The target is an ORF6C domain-containing protein from an Anaerolineales bacterium: MDSIEQRLSPRESVTPDQASQISQAVKTVAIALGKQTQRSEFGAVYGELYRKFGITSYKLMPASRFKESMQFLTEWYRSLTGSDEIPF

The starting nanobody, numbered sequentially along the chain, was: QVQLQESGGGLVEAGGSLRLSCLGSGLFDTLYKTGWFRQAPGKEREFVASIYSVDDRTNYADSVKGRFTISRDNAKNTVYLQMSSLKPEDTAVYYCAGKRWGQPPVWGQGTQVTVSS

Predicted complex (target, then binder):
């Protein structure tokens, strides 16, 4: 048997719940950035995420990189707000 | 769904120590922040401590700084609150909380801590 699936495990993308967390974090970052720039920044934040992770959709984020993606977005948010304060 | 369950509460003398545990199940790895709150009878729930899942950065209420330590064990999906130098005013129900982006916090059921003088 010489299929790619038998020699390489298929890359597993994030689950629907994980994808939802990525998109919600992106929206939160975009709103914070937009307050500083006075314009909509959703495309810019998605674009930077896609460039950093080499993906074309947040739903295609590799499951193995989910934690890294959340770290990236969380650190970005903290840099925009200047505090630890993400409302609990 | 994420579910949180606290344990480790009990009765302890002033000056003593307790360690609370918060065990997460389900989608625990989607929590970007977890923490502890407490509520004494007749009072509002108040913040105690929090920890970020990505870098373990911590925050504490002024009333517990130097006495309480929050920590996280990713392998066990567990967050801990080590309480030392306990005082009667630390008596409360302690709640574990977790935060996901774009959603209200998830709360545990609470564990009673009673500090006798």
């Amino acid at each position: 048997m010489d299929s790619i699936e038998q020699r390489l495990s298929p890359r597993e993308s994030v689950t629907p719940d994980q994808a939802s967390q990525i998109s919600q974090a992106v929206k939160t970052v975009a709103i914070a950035l937009g307050k500083q720039t006075q314009r909509s920044e959703f495309g810019a934040v998605y674009g930077e995420l896609y460039r950093k992770f080499g993906i074309t959709s947040y739903k295609l984020m590799p499951a193995s990189r989910f934690k890294e993606s959340m770290q990236f977005l969380t650190e970005w948010y903290r840099s925009l707000t200047g505090s630890d304060e993400i409302p609990f | 769904q994420v579910q949180l369950q606290e344990s480790g509460g009990g009765l302890v003398e002033a000056g003593g120590s307790l360690r609370l545990s918060c065990l997460g199940s389900g989608l625990f790895d989607t929590l970007y922040k977890t923490g502890w709150f407490r509520q004494a009878p007749g009072k509002e729930r108040e913040f105690v401590a929090s920890i970020y899942s990505v870098d373990d950065r911590t925050n504490y209420a002024d009333s517990v700084k130097g006495r309480f330590t929050i920590s996280r064990d990713n392998a066990k999906n567990t967050v801990y609150l080590q309480m030392s130098s306990l005082k009667p005013e630390d008596t409360a129900v302690y709640y574990c909380a977790g935060k996901r982006w774009g959603q209200p916090p998830v709360w545990g059921q609470g564990t009673q801590v009673t500090v006798s003088s």

All structures and binding outcomes here were computed, not measured.

## Trial 1: L27F

Predicted affinity after L27F stood about level with that of the starting design, so the swap was not kept. Leucine and phenylalanine both rested against target Asp17 from this CDR1 position, although binder Thr30 picked up a contact with target Gln18.

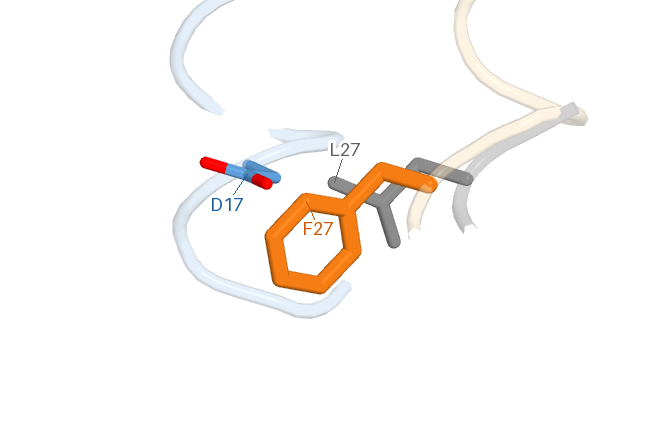
L27F beside target Asp17, with the old side chain gray, the new one orange and the target blue. In every panel, a dashed line is a polar contact in that particular model; the text goes by what most predictions agree on, which may be fewer bonds.

## Trial 2: L27F, Y52W

Against the starting design, L27F with Y52W was predicted to give a better binder, and both were carried forward. In CDR2, Trp52 kept tyrosine's packing against target Thr74 and Arg78, while its hydrogen bond moved from the backbone of Asp84 to that of Ser83. The pose shifted, bringing binder Tyr32 onto target Tyr77, lifting Phe27 away and costing CDR3 its contacts with target Gln21. Since L27F alone was neutral, the broader tryptophan ring probably drove the gain.

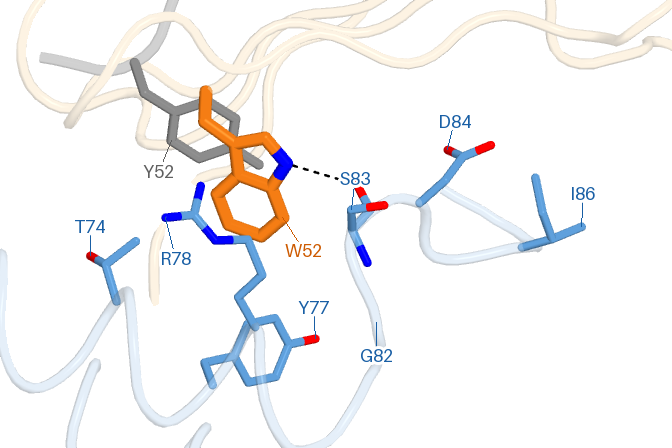
Y52W among target Thr74, Arg78, Ser83 and Asp84.

## Trial 3: G35T, V54T, R57Y

The G35T, V54T and R57Y swaps reduced predicted affinity and were dropped. Both threonines kept roughly the old contacts, and Tyr57 replaced a like-charge approach to target Arg78 with a hydrogen bond to Ser83. That looked helpful, but binder Lys33 and Phe47 lost their packing against target Phe88 and Ile86, which may have cost more.

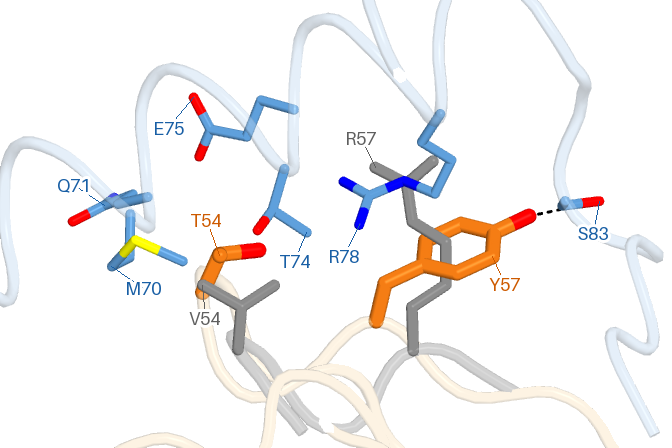
V54T and R57Y near target Gln71, Thr74, Arg78 and Ser83.

## Trial 4: K33S, D55E

For K33S with D55E, predicted affinity went sharply down, and the binder could not be placed reliably. Binder Lys33 had lain against target Phe88, and Asp55 had formed a salt bridge with target Arg78. Serine lacks lysine's reach, and glutamate holds its charge farther out, so either could have spoiled the fit.

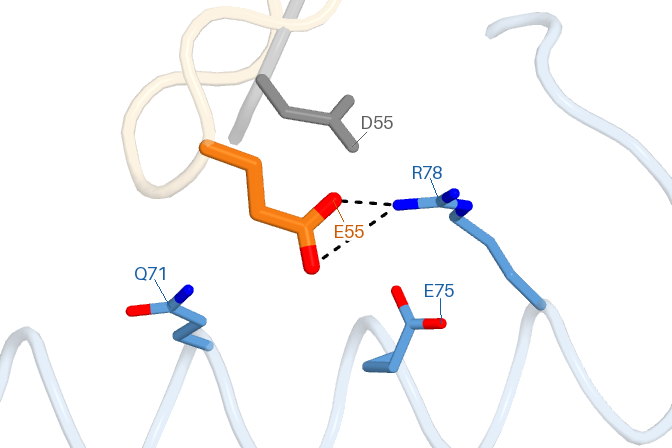
D55E near target Gln71, Glu75 and Arg78.

## Trial 5: T34S, V54K, D55G

Consider T34S, V54K and D55G, which greatly worsened modelled binding and left the pose uncertain. Binder Thr34 had only grazed target Phe88. The CDR2 swaps seemed likelier causes, since they put a charge where Val54 had met target Gln71 and Thr74 and removed the acid paired with Arg78.

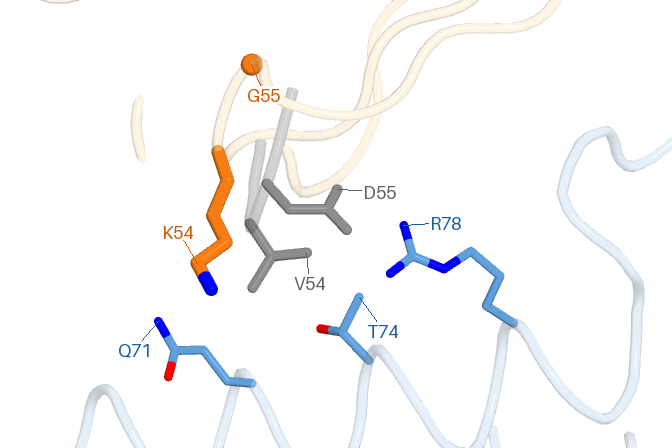
V54K and D55G laid onto the earlier pose, with target Gln71, Thr74 and Arg78.

## Trial 6: W52L, V54I, W101F

Predicted affinity after W52L, V54I and W101F fell far below that of the best design so far, with no dependable pose. In CDR3, Trp101 had spanned the target's helical residues Gln24, Ala25, Thr28, Met70, Thr74 and Tyr77. Shrinking both interface tryptophans plausibly removed too much packing, though no swap was isolated.

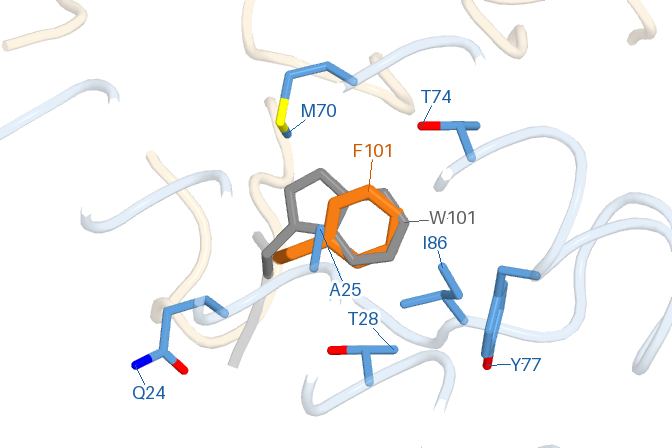
W101F among target Gln24, Ala25, Thr28, Met70, Thr74 and Tyr77.

## Trial 7: G98L, P105W

Against the best design so far, G98L with P105W was predicted to leave a much poorer binder. In CDR3, Pro105 had rested on target Phe88, with Gly98 just brushing it. Two bulky replacements may have crowded that ring or reshaped the loop, but the structure was too uncertain to tell.

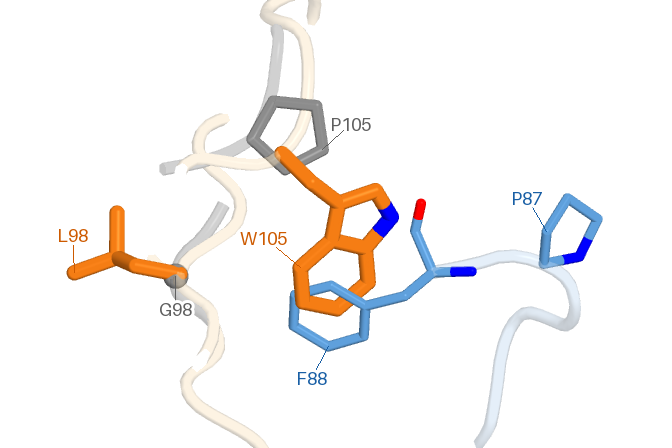
G98L and P105W laid onto the earlier pose, beside target Pro87 and Phe88.

## Trial 8: W52L, P105D

The W52L and P105D swaps cut predicted affinity heavily, and no convincing pose emerged. Leucine could not supply Trp52's flat surface or its hydrogen bond to the target backbone, while aspartate put a charge where proline had met target Phe88. Either could have accounted for the loss.

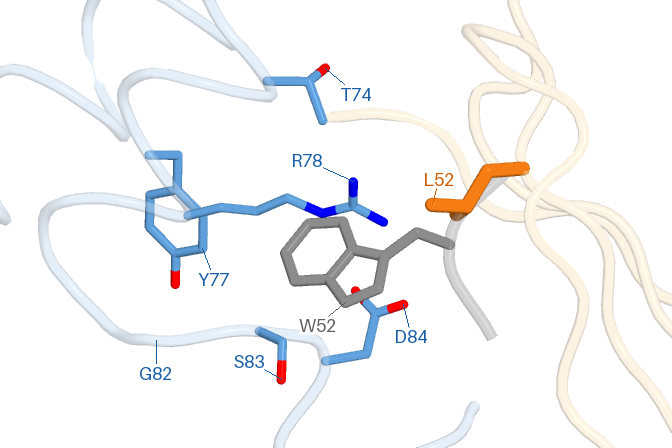
W52L near target Thr74, Arg78 and Ser83.

## Trial 9: Y32V, V54S

For Y32V with V54S, predicted affinity was essentially flat, and the pair was not kept. Val32 gave up tyrosine's contact with target Tyr77, while other CDR1 residues reached target Asp17, Gln18 and Phe66. In CDR2, Ser54 still met target Gln71 but no longer packed against Thr74.

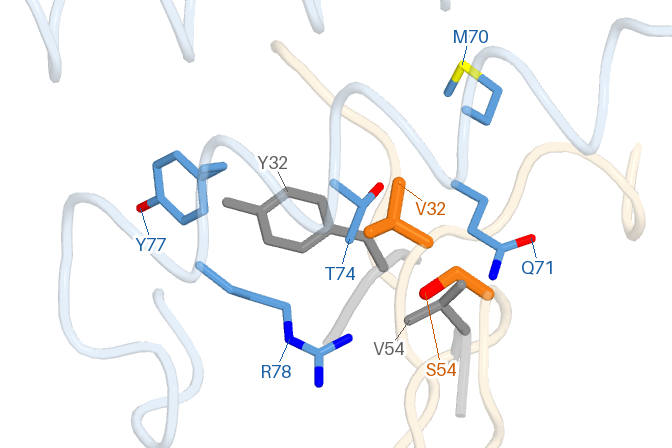
Y32V and V54S with target Gln71, Thr74 and Tyr77.

## Trial 10: Y32V

Take Y32V alone, which improved modelled binding and was carried forward. Valine itself hardly touched the target, but the pose shifted: binder Phe27 returned to target Asp17, and binder Asp29 and Thr30 engaged target Gln18. Removing the large ring apparently let CDR1 settle closer. By comparison, V54S had probably cancelled this benefit in trial 9.

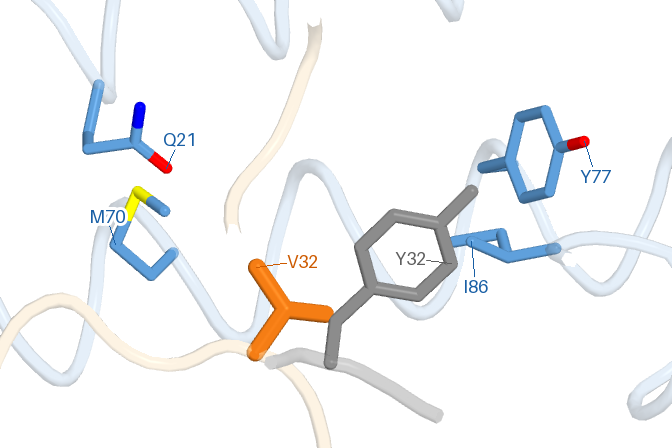
Y32V among target Gln21, Met70, Tyr77 and Ile86.

## Trial 11: D55Y

Computed affinity after D55Y stood far below that of the best design so far. Tyr55 made a hydrogen bond to target Glu75, but target Arg78 lost both its salt bridge and its packing with binder Trp52. A neutral hydrogen bond seemed a poor trade for that arrangement.

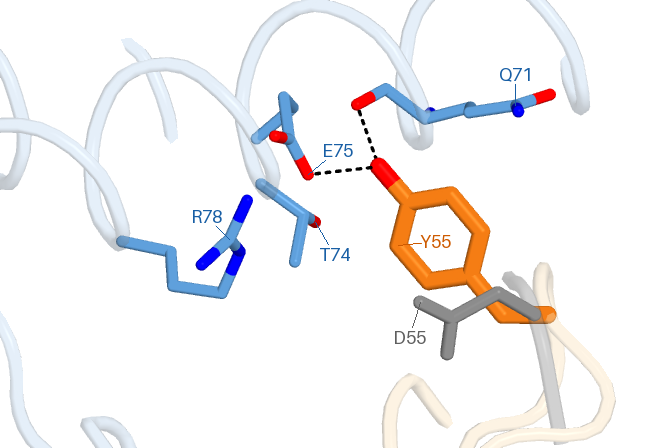
D55Y beside target Glu75 and Arg78.

## Trial 12: V54W, R57Y, G102Q

Against the best design so far, V54W, R57Y and G102Q were predicted to leave a poorer binder. Yet Trp54 extended to target Lys67 and Met70, Tyr57 removed a positive charge beside target Arg78, and Gln102 hydrogen-bonded to target Thr28. These seemingly favorable contacts did not explain the loss.

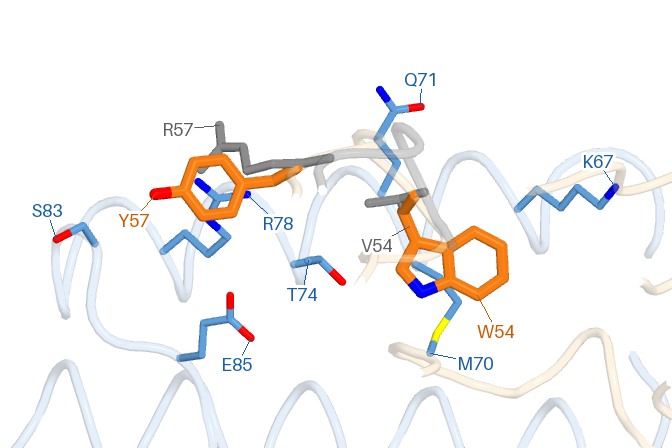
V54W and R57Y with target Lys67, Met70, Gln71, Thr74 and Arg78.

## Trial 13: F27R, D29G

The F27R and D29G swaps strongly reduced predicted affinity. Despite its opposite charge, Arg27 only skimmed target Asp17. Gly29 traded the hydrogen bond to target Gln18 for a backbone one to Gln21, and binder Thr30 lost its packing against both, suggesting that CDR1 had loosened.

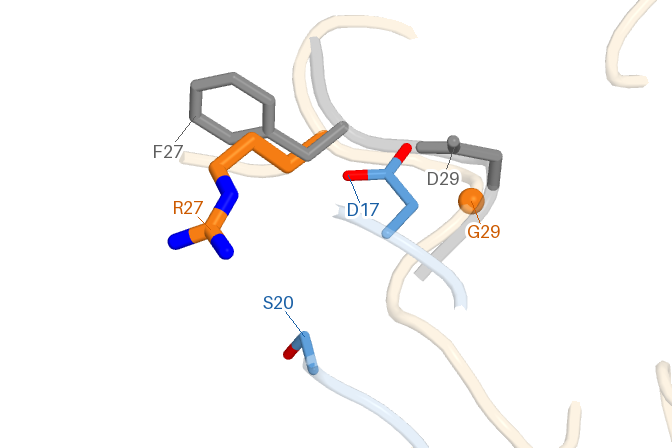
F27R and D29G near target Asp17 and Ser20, with the old binder laid onto the new pose.

## Trial 14: T30V, V32I, G102P

For T30V, V32I and G102P, expected affinity dropped steeply, and the pose was unresolved. Binder Thr30 had hydrogen-bonded to target Asp17 while nestling against Gln18, Gln21 and Phe66. Valine lacks that hydroxyl, isoleucine adds bulk and proline restricts the CDR3 backbone, so several causes were possible.

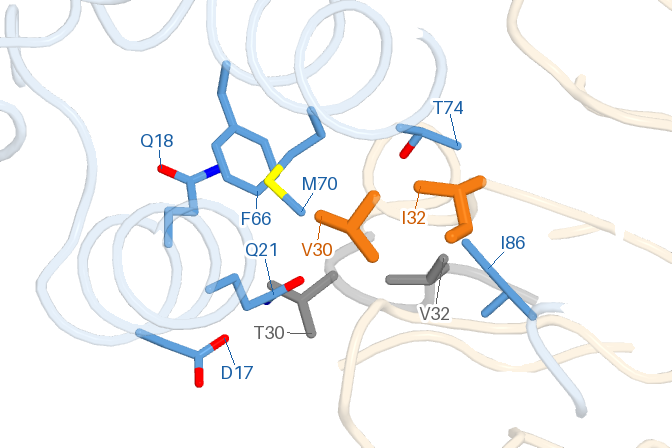
T30V and V32I near target Asp17, Gln18, Gln21 and Phe66.

## Trial 15: G35I, W52E

Consider G35I with W52E, which made modelled binding much worse. Glu52 gained a salt bridge to target Arg78 but gave up tryptophan's packing across Thr74, Arg78 and Ile86. Binder Lys33 and Phe37 also came off target Phe88, perhaps displaced by Ile35. The new charge pair apparently could not compensate.

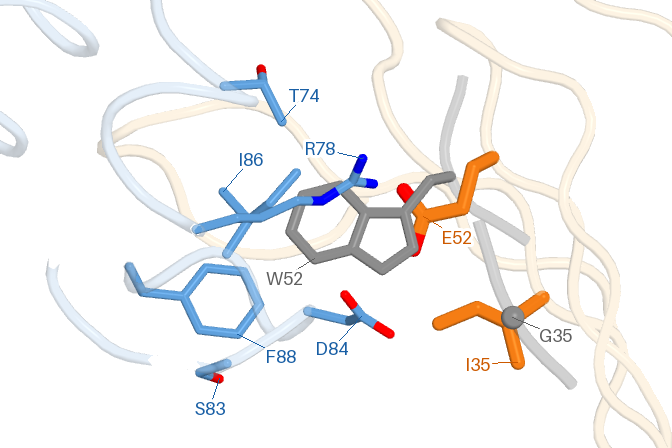
G35I and W52E with target Thr74, Arg78, Ile86 and Phe88.

## Trial 16: W101L, P105N

Predicted affinity after W101L and P105N stood below that of the best design so far. Asn105 still met target Phe88, but Leu101 no longer covered target Gln24, Thr74 or Ile86. The pose shifted, and CDR1 lost contacts with target Asp17 and Gln18, suggesting that Trp101 had helped orient the whole binder.

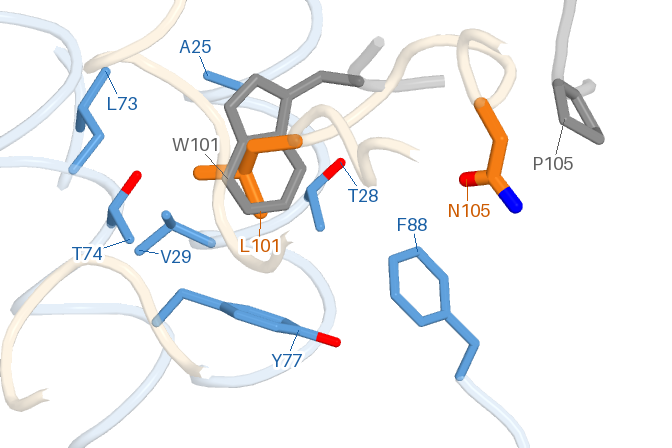
W101L and P105N with target Ala25, Thr28, Leu73, Tyr77 and Phe88.

## Trial 17: D55M

Against the best design so far, D55M was predicted to give a weaker binder. Methionine lay along target Thr74, Glu75 and Arg78 but could not form the salt bridge. Together with D55Y, this suggested that aspartate's charge pairing was worth more than added surface.

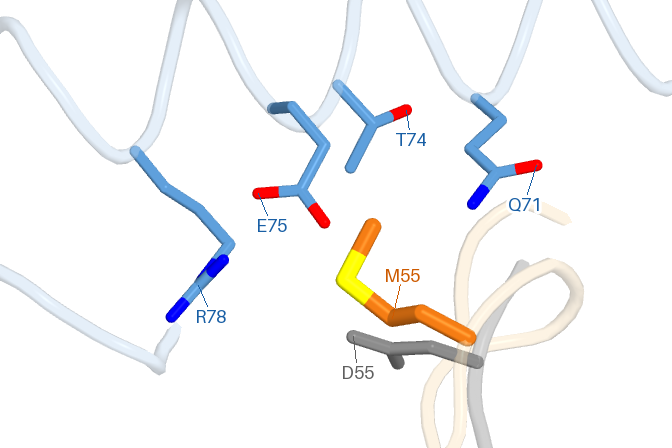
D55M beside target Thr74, Glu75 and Arg78.

## Trial 18: D55Y, R57Y, G102F

The D55Y, R57Y and G102F swaps greatly lowered predicted affinity, leaving no trustworthy pose. D55Y had already been costly alone. Removing binder Arg57's charge near target Arg78 and adding a ring where Gly102 had brushed target Gln24 did not rescue it.

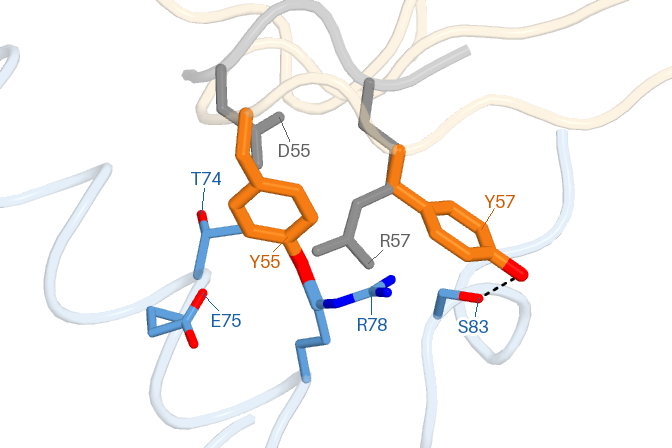
D55Y and R57Y near target Glu75, Arg78 and Ser83.

## Trial 19: F27N, S50Q, A97P

For F27N, S50Q and A97P, predicted affinity went up, and all three were kept. Asn27 stayed against target Asp17 and added a hydrogen bond, as an amide can with a carboxylate. Gln50 in CDR2 and Pro97 in CDR3 both remained against target Phe88, possibly fitting it more snugly. The individual contributions were not separated.

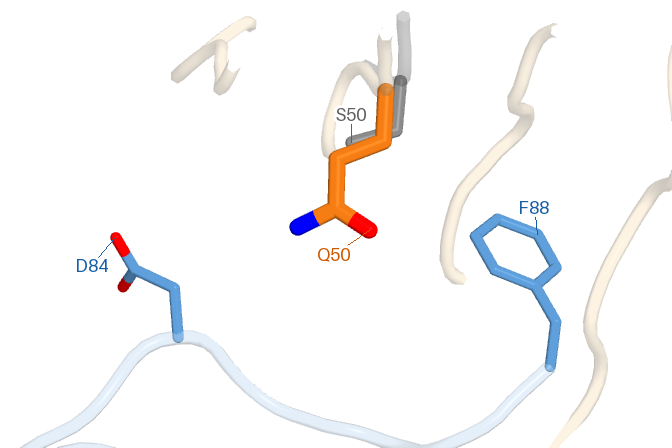
S50Q beside target Asp84 and Phe88.

## What the predictions favor

The best design overall came from trial 19. It carried L27N, Y32V, S50Q, Y52W and A97P relative to the start and was predicted to bind far better: QVQLQESGGGLVEAGGSLRLSCLGSGNFDTLVKTGWFRQAPGKEREFVAQIWSVDDRTNYADSVKGRFTISRDNAKNTVYLQMSSLKPEDTAVYYCPGKRWGQPPVWGQGTQVTVSS

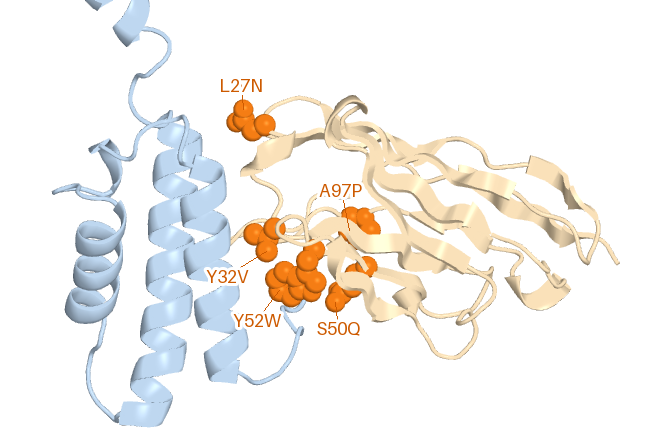
The final complex, with the target pale blue, the binder pale orange and side chains that differ from the start as orange spheres.

The predictions favor tryptophans at binder positions 101 and 52, the first spanning the target's helices and the second lying across target Thr74, Arg78 and the loop at Asp84 and Ile86. Beside them, they favor Asp55 to pair with target Arg78, and a compact, nonpolar Val54 against target Gln71 and Thr74.

In CDR1, they favor valine over tyrosine at 32, with polar residues such as Asn27 and Thr30 facing target Asp17, Gln18 and Gln21. Target Phe88 was best accommodated by binder Lys33, Phe37, Gln50, Pro97, Lys99 and Pro105.

The clearest thing to avoid is replacing Asp55 with a neutral residue. Combined swaps also argue against shrinking either tryptophan, putting larger side chains on binder Gly35, Gly98 or Gly102, and adding bulk or charge at 105. Extra contacts alone were no guarantee of better predicted binding.